Minibinder variants against an EthD domain-containing protein

The site on this EthD domain-containing protein poses a mixed chemical problem. Aromatic and aliphatic side chains lie beside charged residues and exposed backbone, so a binder must cover nonpolar surface while accommodating polar groups that would otherwise bond with water. An 81-residue minibinder approaches it with two helices. All structures and outcomes here come from computational prediction, and none from measurement.

Target sequence: MLIQILFTQGAVFDTDYYVKVHMPLIAKSFPSTLLSWEVNTLPSDAPFCIQAQVEWTTEEAFASLPNSEAGQKIFADVPNFSKEGPIFMKLQPIAGSA

Starting binder sequence: SGEPILNLLGLSIKALKKFVKNPPKDKKELKQIVEQFEFNYDFFEVMLKYIDPNDKEKVERGREYMREFKRLIKELAEGLN

Predicted structure:
């Protein structure tokens, strides 16, 4: 199950922390249910500065994050790199070259 | 505890307020952003179910945030009419 995560163009977004600290924390916390992640920057004139794409084994694996100590720690970490967002979107894959 | 999820919801409301204040002029872009916030609303609705129902202060804060979130989405979507 694919989740897109967007962060708005803001006065402060700490990309280095997000990529080197936050995302590895998630991967370390959920090694069997987090399948992949990637982070992309967007043009400065776009409404978003960061787009991430994260694949989970199931929708429940993602939706149940608040019911775990590790998930709560991940959510508590967000103010360390972002003042606005995240914005989540569930992606429905319809085609690909896999 | 529900404090991390309530704080995250507050940050998402700040992002939504930014778009309400300065909405995209292109209607296709505006429609996509409205749909993203509608999904985000539905996601938070699920996540708030993990707040202890006996913690009435946090439950009420979540309800207040969700009412504001819905109001702001409606305001943003007015640009599509």
């Amino acid at each position: 199950m694919l989740i897109q995560i967007l962060f708005t163009q803001g006065a402060v977004f700490d990309t280095d922390y997000y990529v080197k600290v936050h995302m590895p924390l998630i991967a370390k916390s959920f090694p069997s249910t987090l399948l992949s992640w990637e982070v992309n920057t967007l043009p400065s004139d776009a409404p978003f500065c960061i787009q991430a794409q994260v694949e989970w084994t199931t929708e429940e694996a993602f939706a149940s994050l608040p019911n775990s100590e590790a998930g709560q720690k991940i959510f508590a970490d967000v103010p360390n790199f972002s003042k606005e967002g995240p914005i989540f979107m569930k992606l429905q894959p319809i085609a690909g070259s896999a | 505890s529900g404090e991390p999820i309530l704080n995250l919801l507050g940050l998402s409301i700040k992002a939504l307020k930014k778009f309400v204040k300065n909405p995209p002029k292109d209607k296709k872009e505006l429609k996509q952003i409205v749909e993203q916030f509608e999904f985000n609303y539905d996601f938070f609705e699920v996540m708030l179910k993990y707040i202890d129902p006996n913690d009435k202060e946090k439950v009420e804060r979540g309800r207040e945030y969700m009412r504001e979130f819905k109001r702001l989405i409606k305001e943003l979507a007015e640009g599509l009419n």

Each candidate makes one replacement in the parent sequence, meaning the best binder so far, and the replacement is carried forward only if the modelled interface improves.

With I5L, in the first helix, the modelled interface improves. Binder Ile5 touches target Phe75, while leucine keeps that contact and also reaches target Pro66. Moving the branch farther from the backbone probably fits this nonpolar patch better. Leu5 joins the parent sequence.

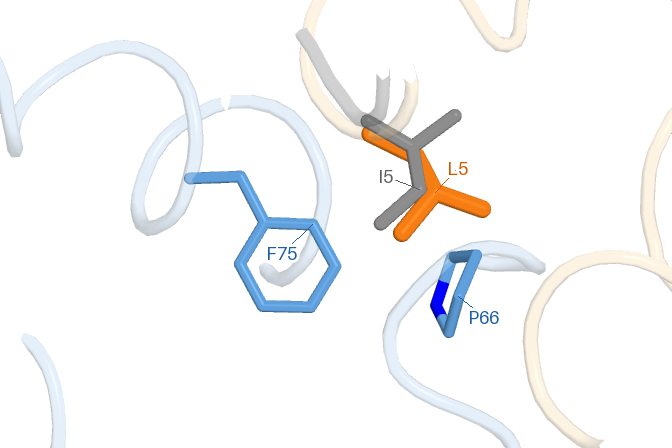
I5L beside target Pro66 and Phe75, with the old side chain gray, the new one orange and target residues blue. Here and below, any dashes link polar atoms that lie close in one sampled model; only those that persist from model to model count as bonds in the text.

N40V, in the second helix, makes the modelled interface deteriorate. Binder Asn40 rests against target Ile87 and hydrogen-bonds to the Phe88 backbone. Valine touches both residues without the bond, and binder Leu8 loses target Phe88. Its short, branched side chain may offer too little in exchange.

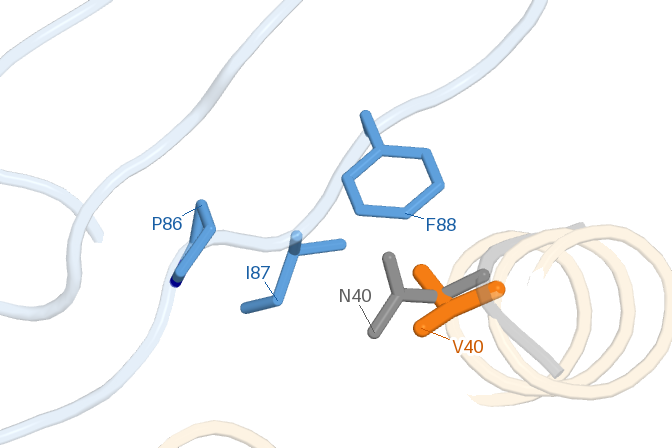
N40V with target Pro86, Ile87 and Phe88.

The next candidate carries P4D, and the modelled interface deteriorates sharply. Binder Pro4, early in the first helix, lies against target Gln72, Phe75 and Ala76, whereas aspartate retains only Ala76. A short, charged group seems a poor cover for this largely nonpolar helical face.

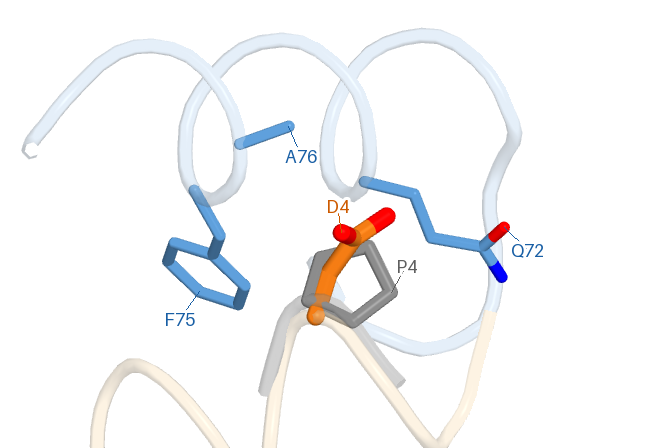
P4D with target Gln72, Phe75 and Ala76.

L8Y brings a large deterioration in the modelled interface. From the first helix, either side chain meets target Phe75, Val78, Pro86 and Phe88, but binder Ala15 and Phe43 now lose target Glu84 and Lys90, respectively. The larger ring and its hydroxyl may fit this nonpolar hollow poorly and shift the binder.

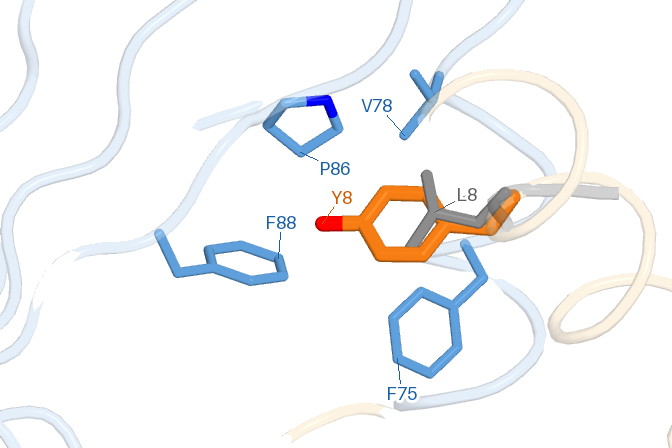
L8Y among target Phe75, Val78, Pro86 and Phe88.

N40L leaves the modelled interface about level, so the parent sequence stands. Like valine, leucine gives up the backbone bond and touches target Ile87 and Phe88. Losing that bond therefore need not be costly, and leucine's reach or preference for helices may compensate.

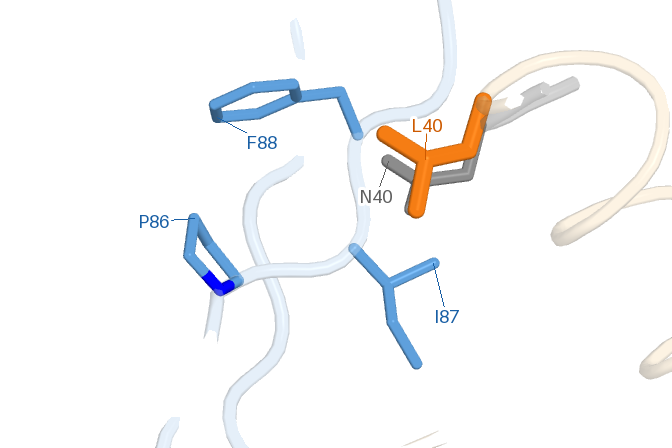
N40L beside target Pro86, Ile87 and Phe88.

Under V46Y, in the second helix, the modelled interface deteriorates. Binder Val46 only grazes target Ala63, while tyrosine settles against it and hydrogen-bonds to target Glu60, as binder Tyr50 now does too. However, binder Met47 loses target Phe62, and binder Phe43 loses target Lys90. The new bonds perhaps fail to repay the disturbed packing.

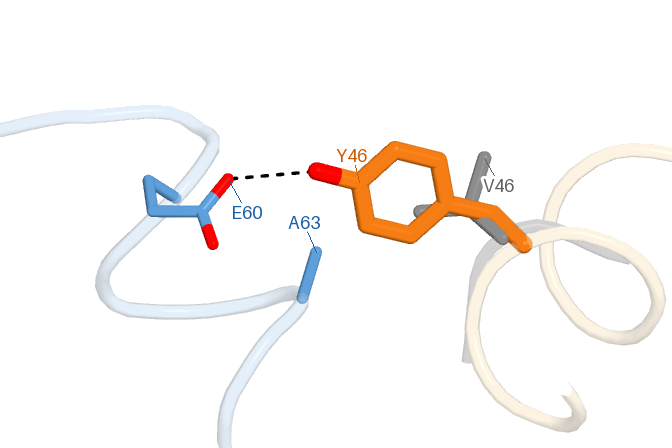
V46Y with target Glu60 and Ala63.

The replacement L5P makes the modelled interface deteriorate severely. Leucine lies against target Pro66 and Phe75, but the proline candidate cannot be placed reliably, so its contacts are unknown. Proline lacks a backbone amide hydrogen and, directly after binder Pro4, may distort the helix.

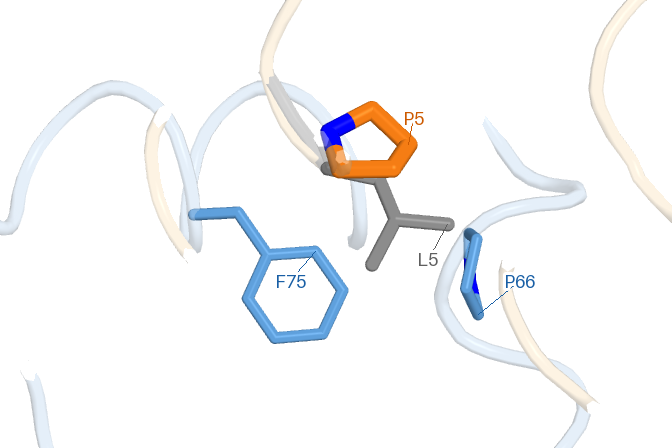
L5P with target Pro66 and Phe75.

With M47V, the modelled interface deteriorates. Binder Met47, in the second helix, spans target Phe62, Ala63, Pro66 and Phe75, of which valine reaches only Pro66. Binder Pro4 and Leu5 also lose contacts while Gln36 and Phe39 gain others, suggesting that the binder resettles around an underfilled pocket.

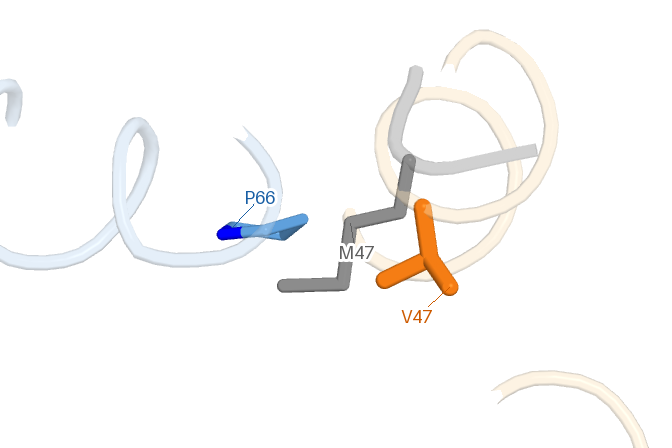
M47V near target Pro66, with the old binder laid onto the new pose.

With M47W, the modelled interface improves. Tryptophan keeps methionine's partners, extends to target Phe88 and hydrogen-bonds to the target backbone at Phe62 and Ala63. Although binder Leu8 loses Phe88, the broad indole appears to fill the pocket better while supplying a polar anchor. Trp47 is carried forward.

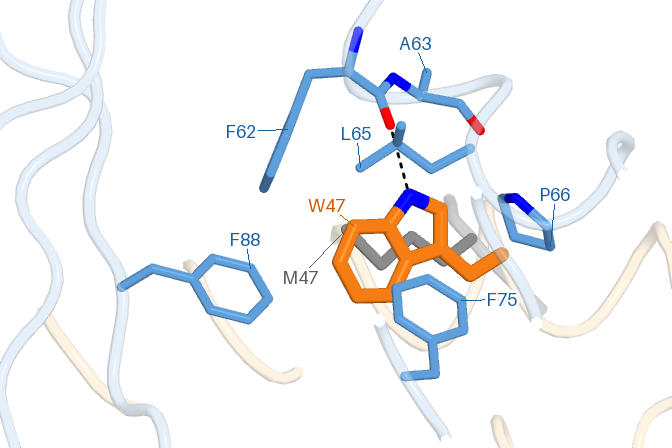
M47W among target Phe62, Ala63, Leu65, Pro66, Phe75 and Phe88.

L5E causes the modelled interface to deteriorate greatly. Glutamate only brushes target Pro66 and Phe75, which leucine covers, and binder Trp47 loses its bond to the target Phe62 backbone. A carboxylate is probably too costly to remove from water here.

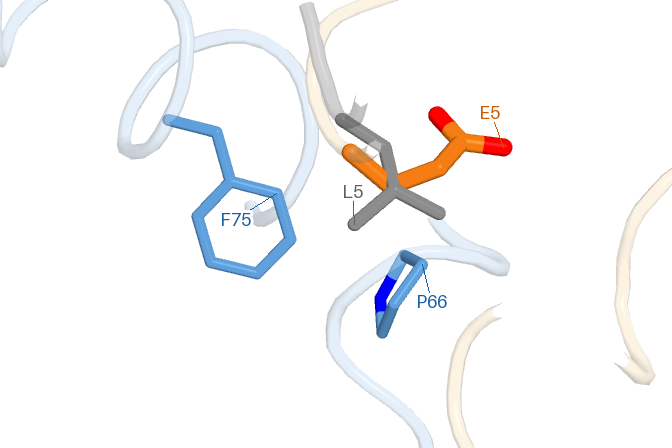
L5E beside target Pro66 and Phe75.

For S12Y, in the first helix, the modelled interface deteriorates steeply. The hydroxyl of binder Ser12 bonds to the target Pro86 backbone. Tyrosine instead leans on target Pro86 and Ile87, and contacts shift or vanish at binder Leu11, Ala15 and Phe19. The ring likely demands more room than this close approach allows.

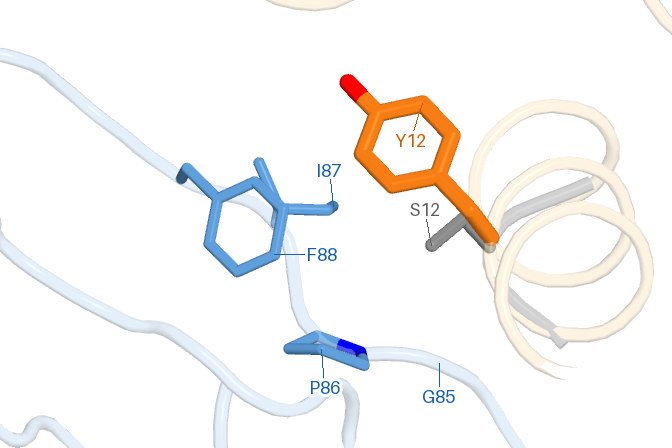
S12Y with target Gly85, Pro86, Ile87 and Phe88.

For S12T, the modelled interface improves, and Thr12 enters the parent sequence. Threonine preserves serine's bond to the target Pro86 backbone, while binder Pro4 regains target Gln72 and binder Leu11 trades target Lys83 for Glu84. The added methyl may steady the hydroxyl, though the contacts do not settle the reason.

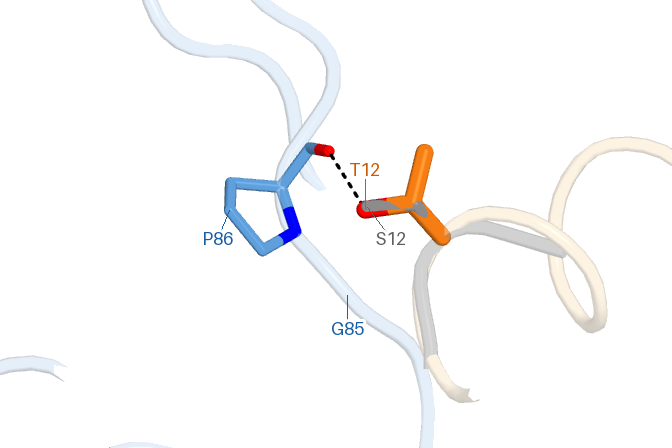
S12T beside target Gly85 and Pro86.

The candidate with N40S shows a large improvement in the modelled interface. Serine keeps the bond to the target Phe88 backbone while shedding asparagine's packing against Ile87 and Phe88. Binder Thr12 now meets target Gly85, and binder Glu29 and Ile33 reach target Pro47. A smaller residue making the same bond plausibly lets both helices sit closer. Ser40 is kept.

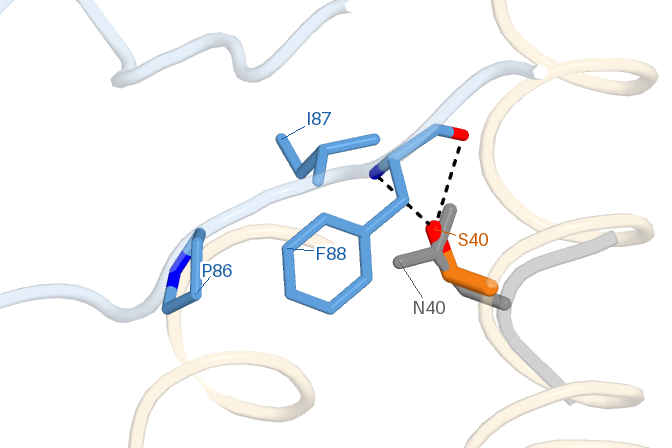
N40S with target Pro86, Ile87 and Phe88.

After E35Y, the modelled interface is essentially unchanged, and the parent sequence keeps Glu35. Both side chains merely skim target Met89 from the second helix, so this position seems peripheral.

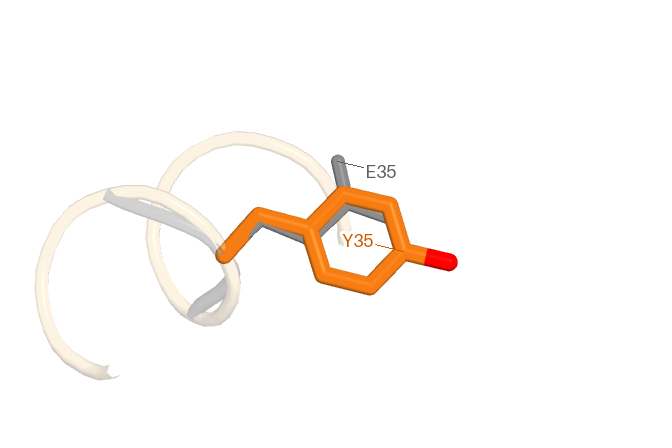
E35Y on the binder, with no target residue close enough to draw.

T12L makes the modelled interface deteriorate. Leucine touches target Ile87 but forfeits threonine's contact with Gly85 and its bond to the Pro86 backbone. Nonpolar contact apparently cannot stand in for a well-placed hydroxyl here.

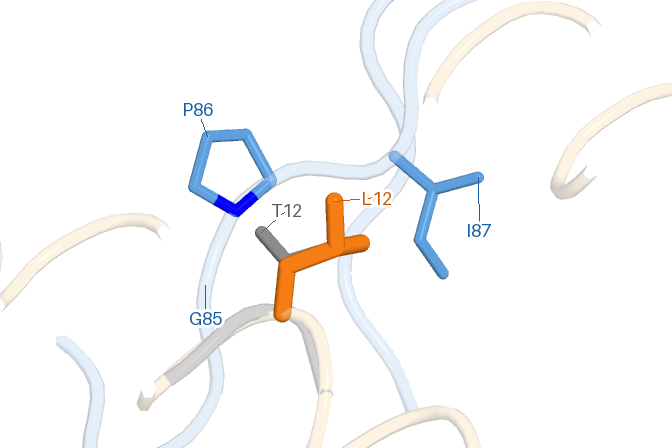
T12L with target Gly85, Pro86 and Ile87.

When the replacement is L5K, the modelled interface deteriorates sharply. Lysine still lies along target Pro66 and Phe75, although binder Pro4 loses target Gln72 and binder Phe43 loses target Met1. These changes hardly explain so large an effect, which may reflect a charge placed beside nonpolar surface.

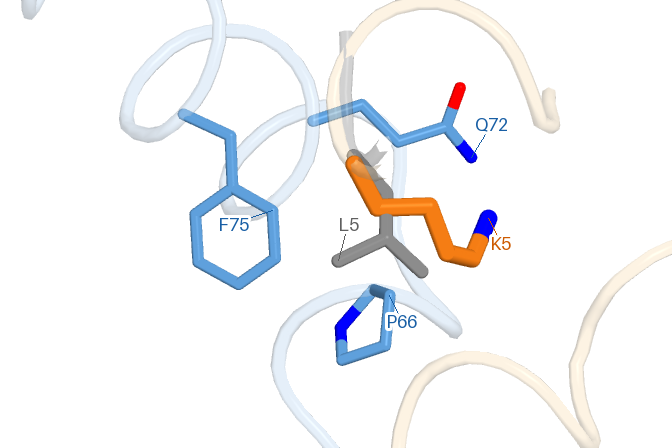
L5K near target Pro66, Gln72 and Phe75.

K18W, in the first helix, leaves the modelled interface much the same and is not retained. Binder Lys18 forms a salt bridge with target Glu84 and bonds to the Gln9 backbone. Tryptophan instead lies across target Thr8, Gln9 and Gly10, apparently an even trade of polar interactions for surface coverage.

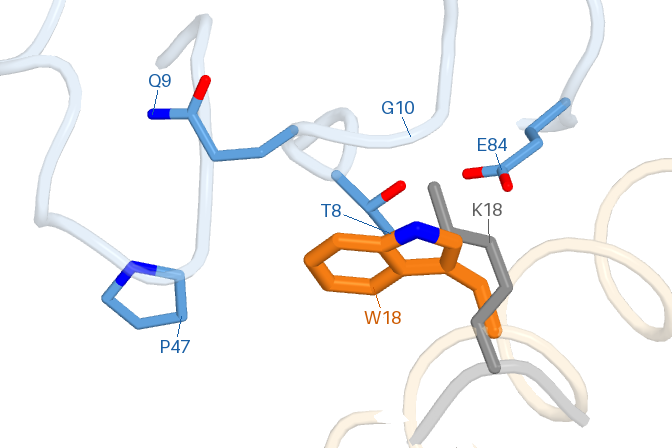
K18W with target Thr8, Gln9, Gly10, Pro47 and Glu84.

With T12A, the modelled interface deteriorates. Alanine scarcely reaches target Gly85 and Pro86 and cannot make threonine's hydrogen bond. Since a small side chain also falls short, the missing hydroxyl probably matters in addition to size.

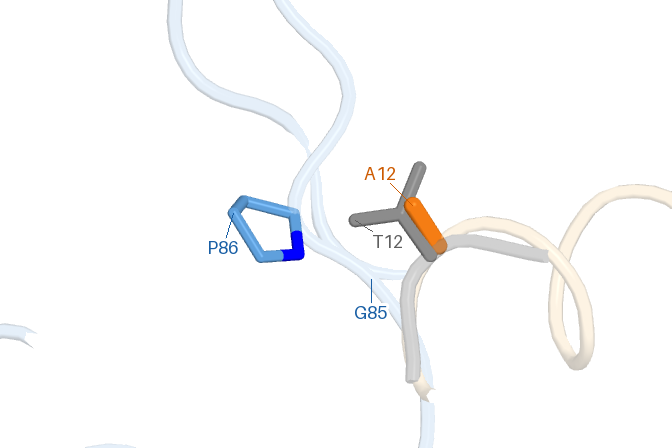
T12A beside target Gly85 and Pro86.

Under P4K, the modelled interface holds about steady, and Pro4 stays. Lysine keeps contact with target Gln72 and Ala76 but loses Phe75. Neither that loss nor charge as such therefore explains the aspartate result, which may stem from its shorter reach or negative sign.

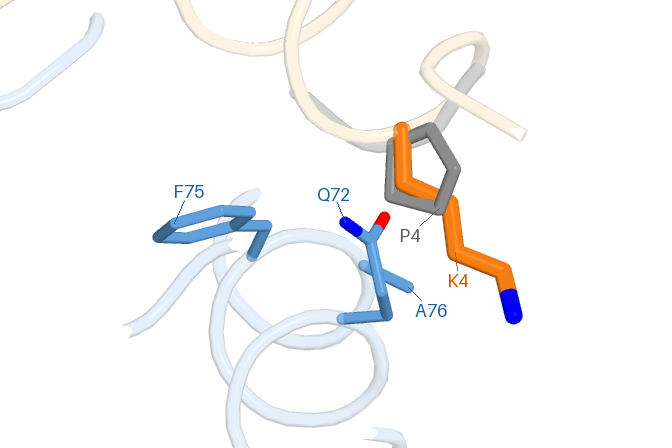
P4K with target Gln72, Phe75 and Ala76.

The best design overall combines I5L, S12T, N40S and M47W. Its modelled interface is greatly improved over the start and is predicted with confidence.

Final binder sequence: SGEPLLNLLGLTIKALKKFVKNPPKDKKELKQIVEQFEFSYDFFEVWLKYIDPNDKEKVERGREYMREFKRLIKELAEGLN

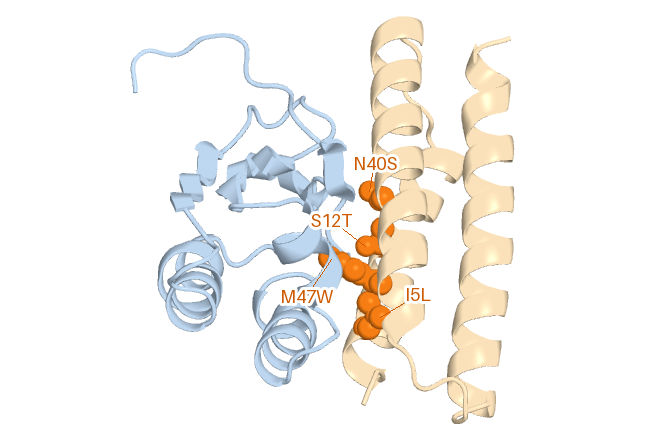
The final complex, with the target pale blue, the binder pale orange and side chains that differ from the start as orange spheres.

The predictions favor nonpolar side chains of suitable shape around target Phe75: leucine at binder positions 5 and 8, and tryptophan at 47, where it spans target Phe62, Pro66 and Phe88 as well. Along the target backbone at Pro86 and Phe88, they favor small hydroxyl residues, threonine at binder position 12 and serine at 40. Binder Leu11 adds a backbone bond to target Gly85, and binder Phe19, Phe39, Phe43 and Tyr50 supply surrounding aromatic contacts, though none of these is varied here.

Binder positions 18 and 35 tolerate the aromatic residues tried, and position 4 accepts proline or lysine. The predictions disfavor aspartate at 4, charge or proline at 5, tyrosine at 8 or 46, valine at 40 or 47, and a side chain at 12 that is bulky or lacks the hydroxyl.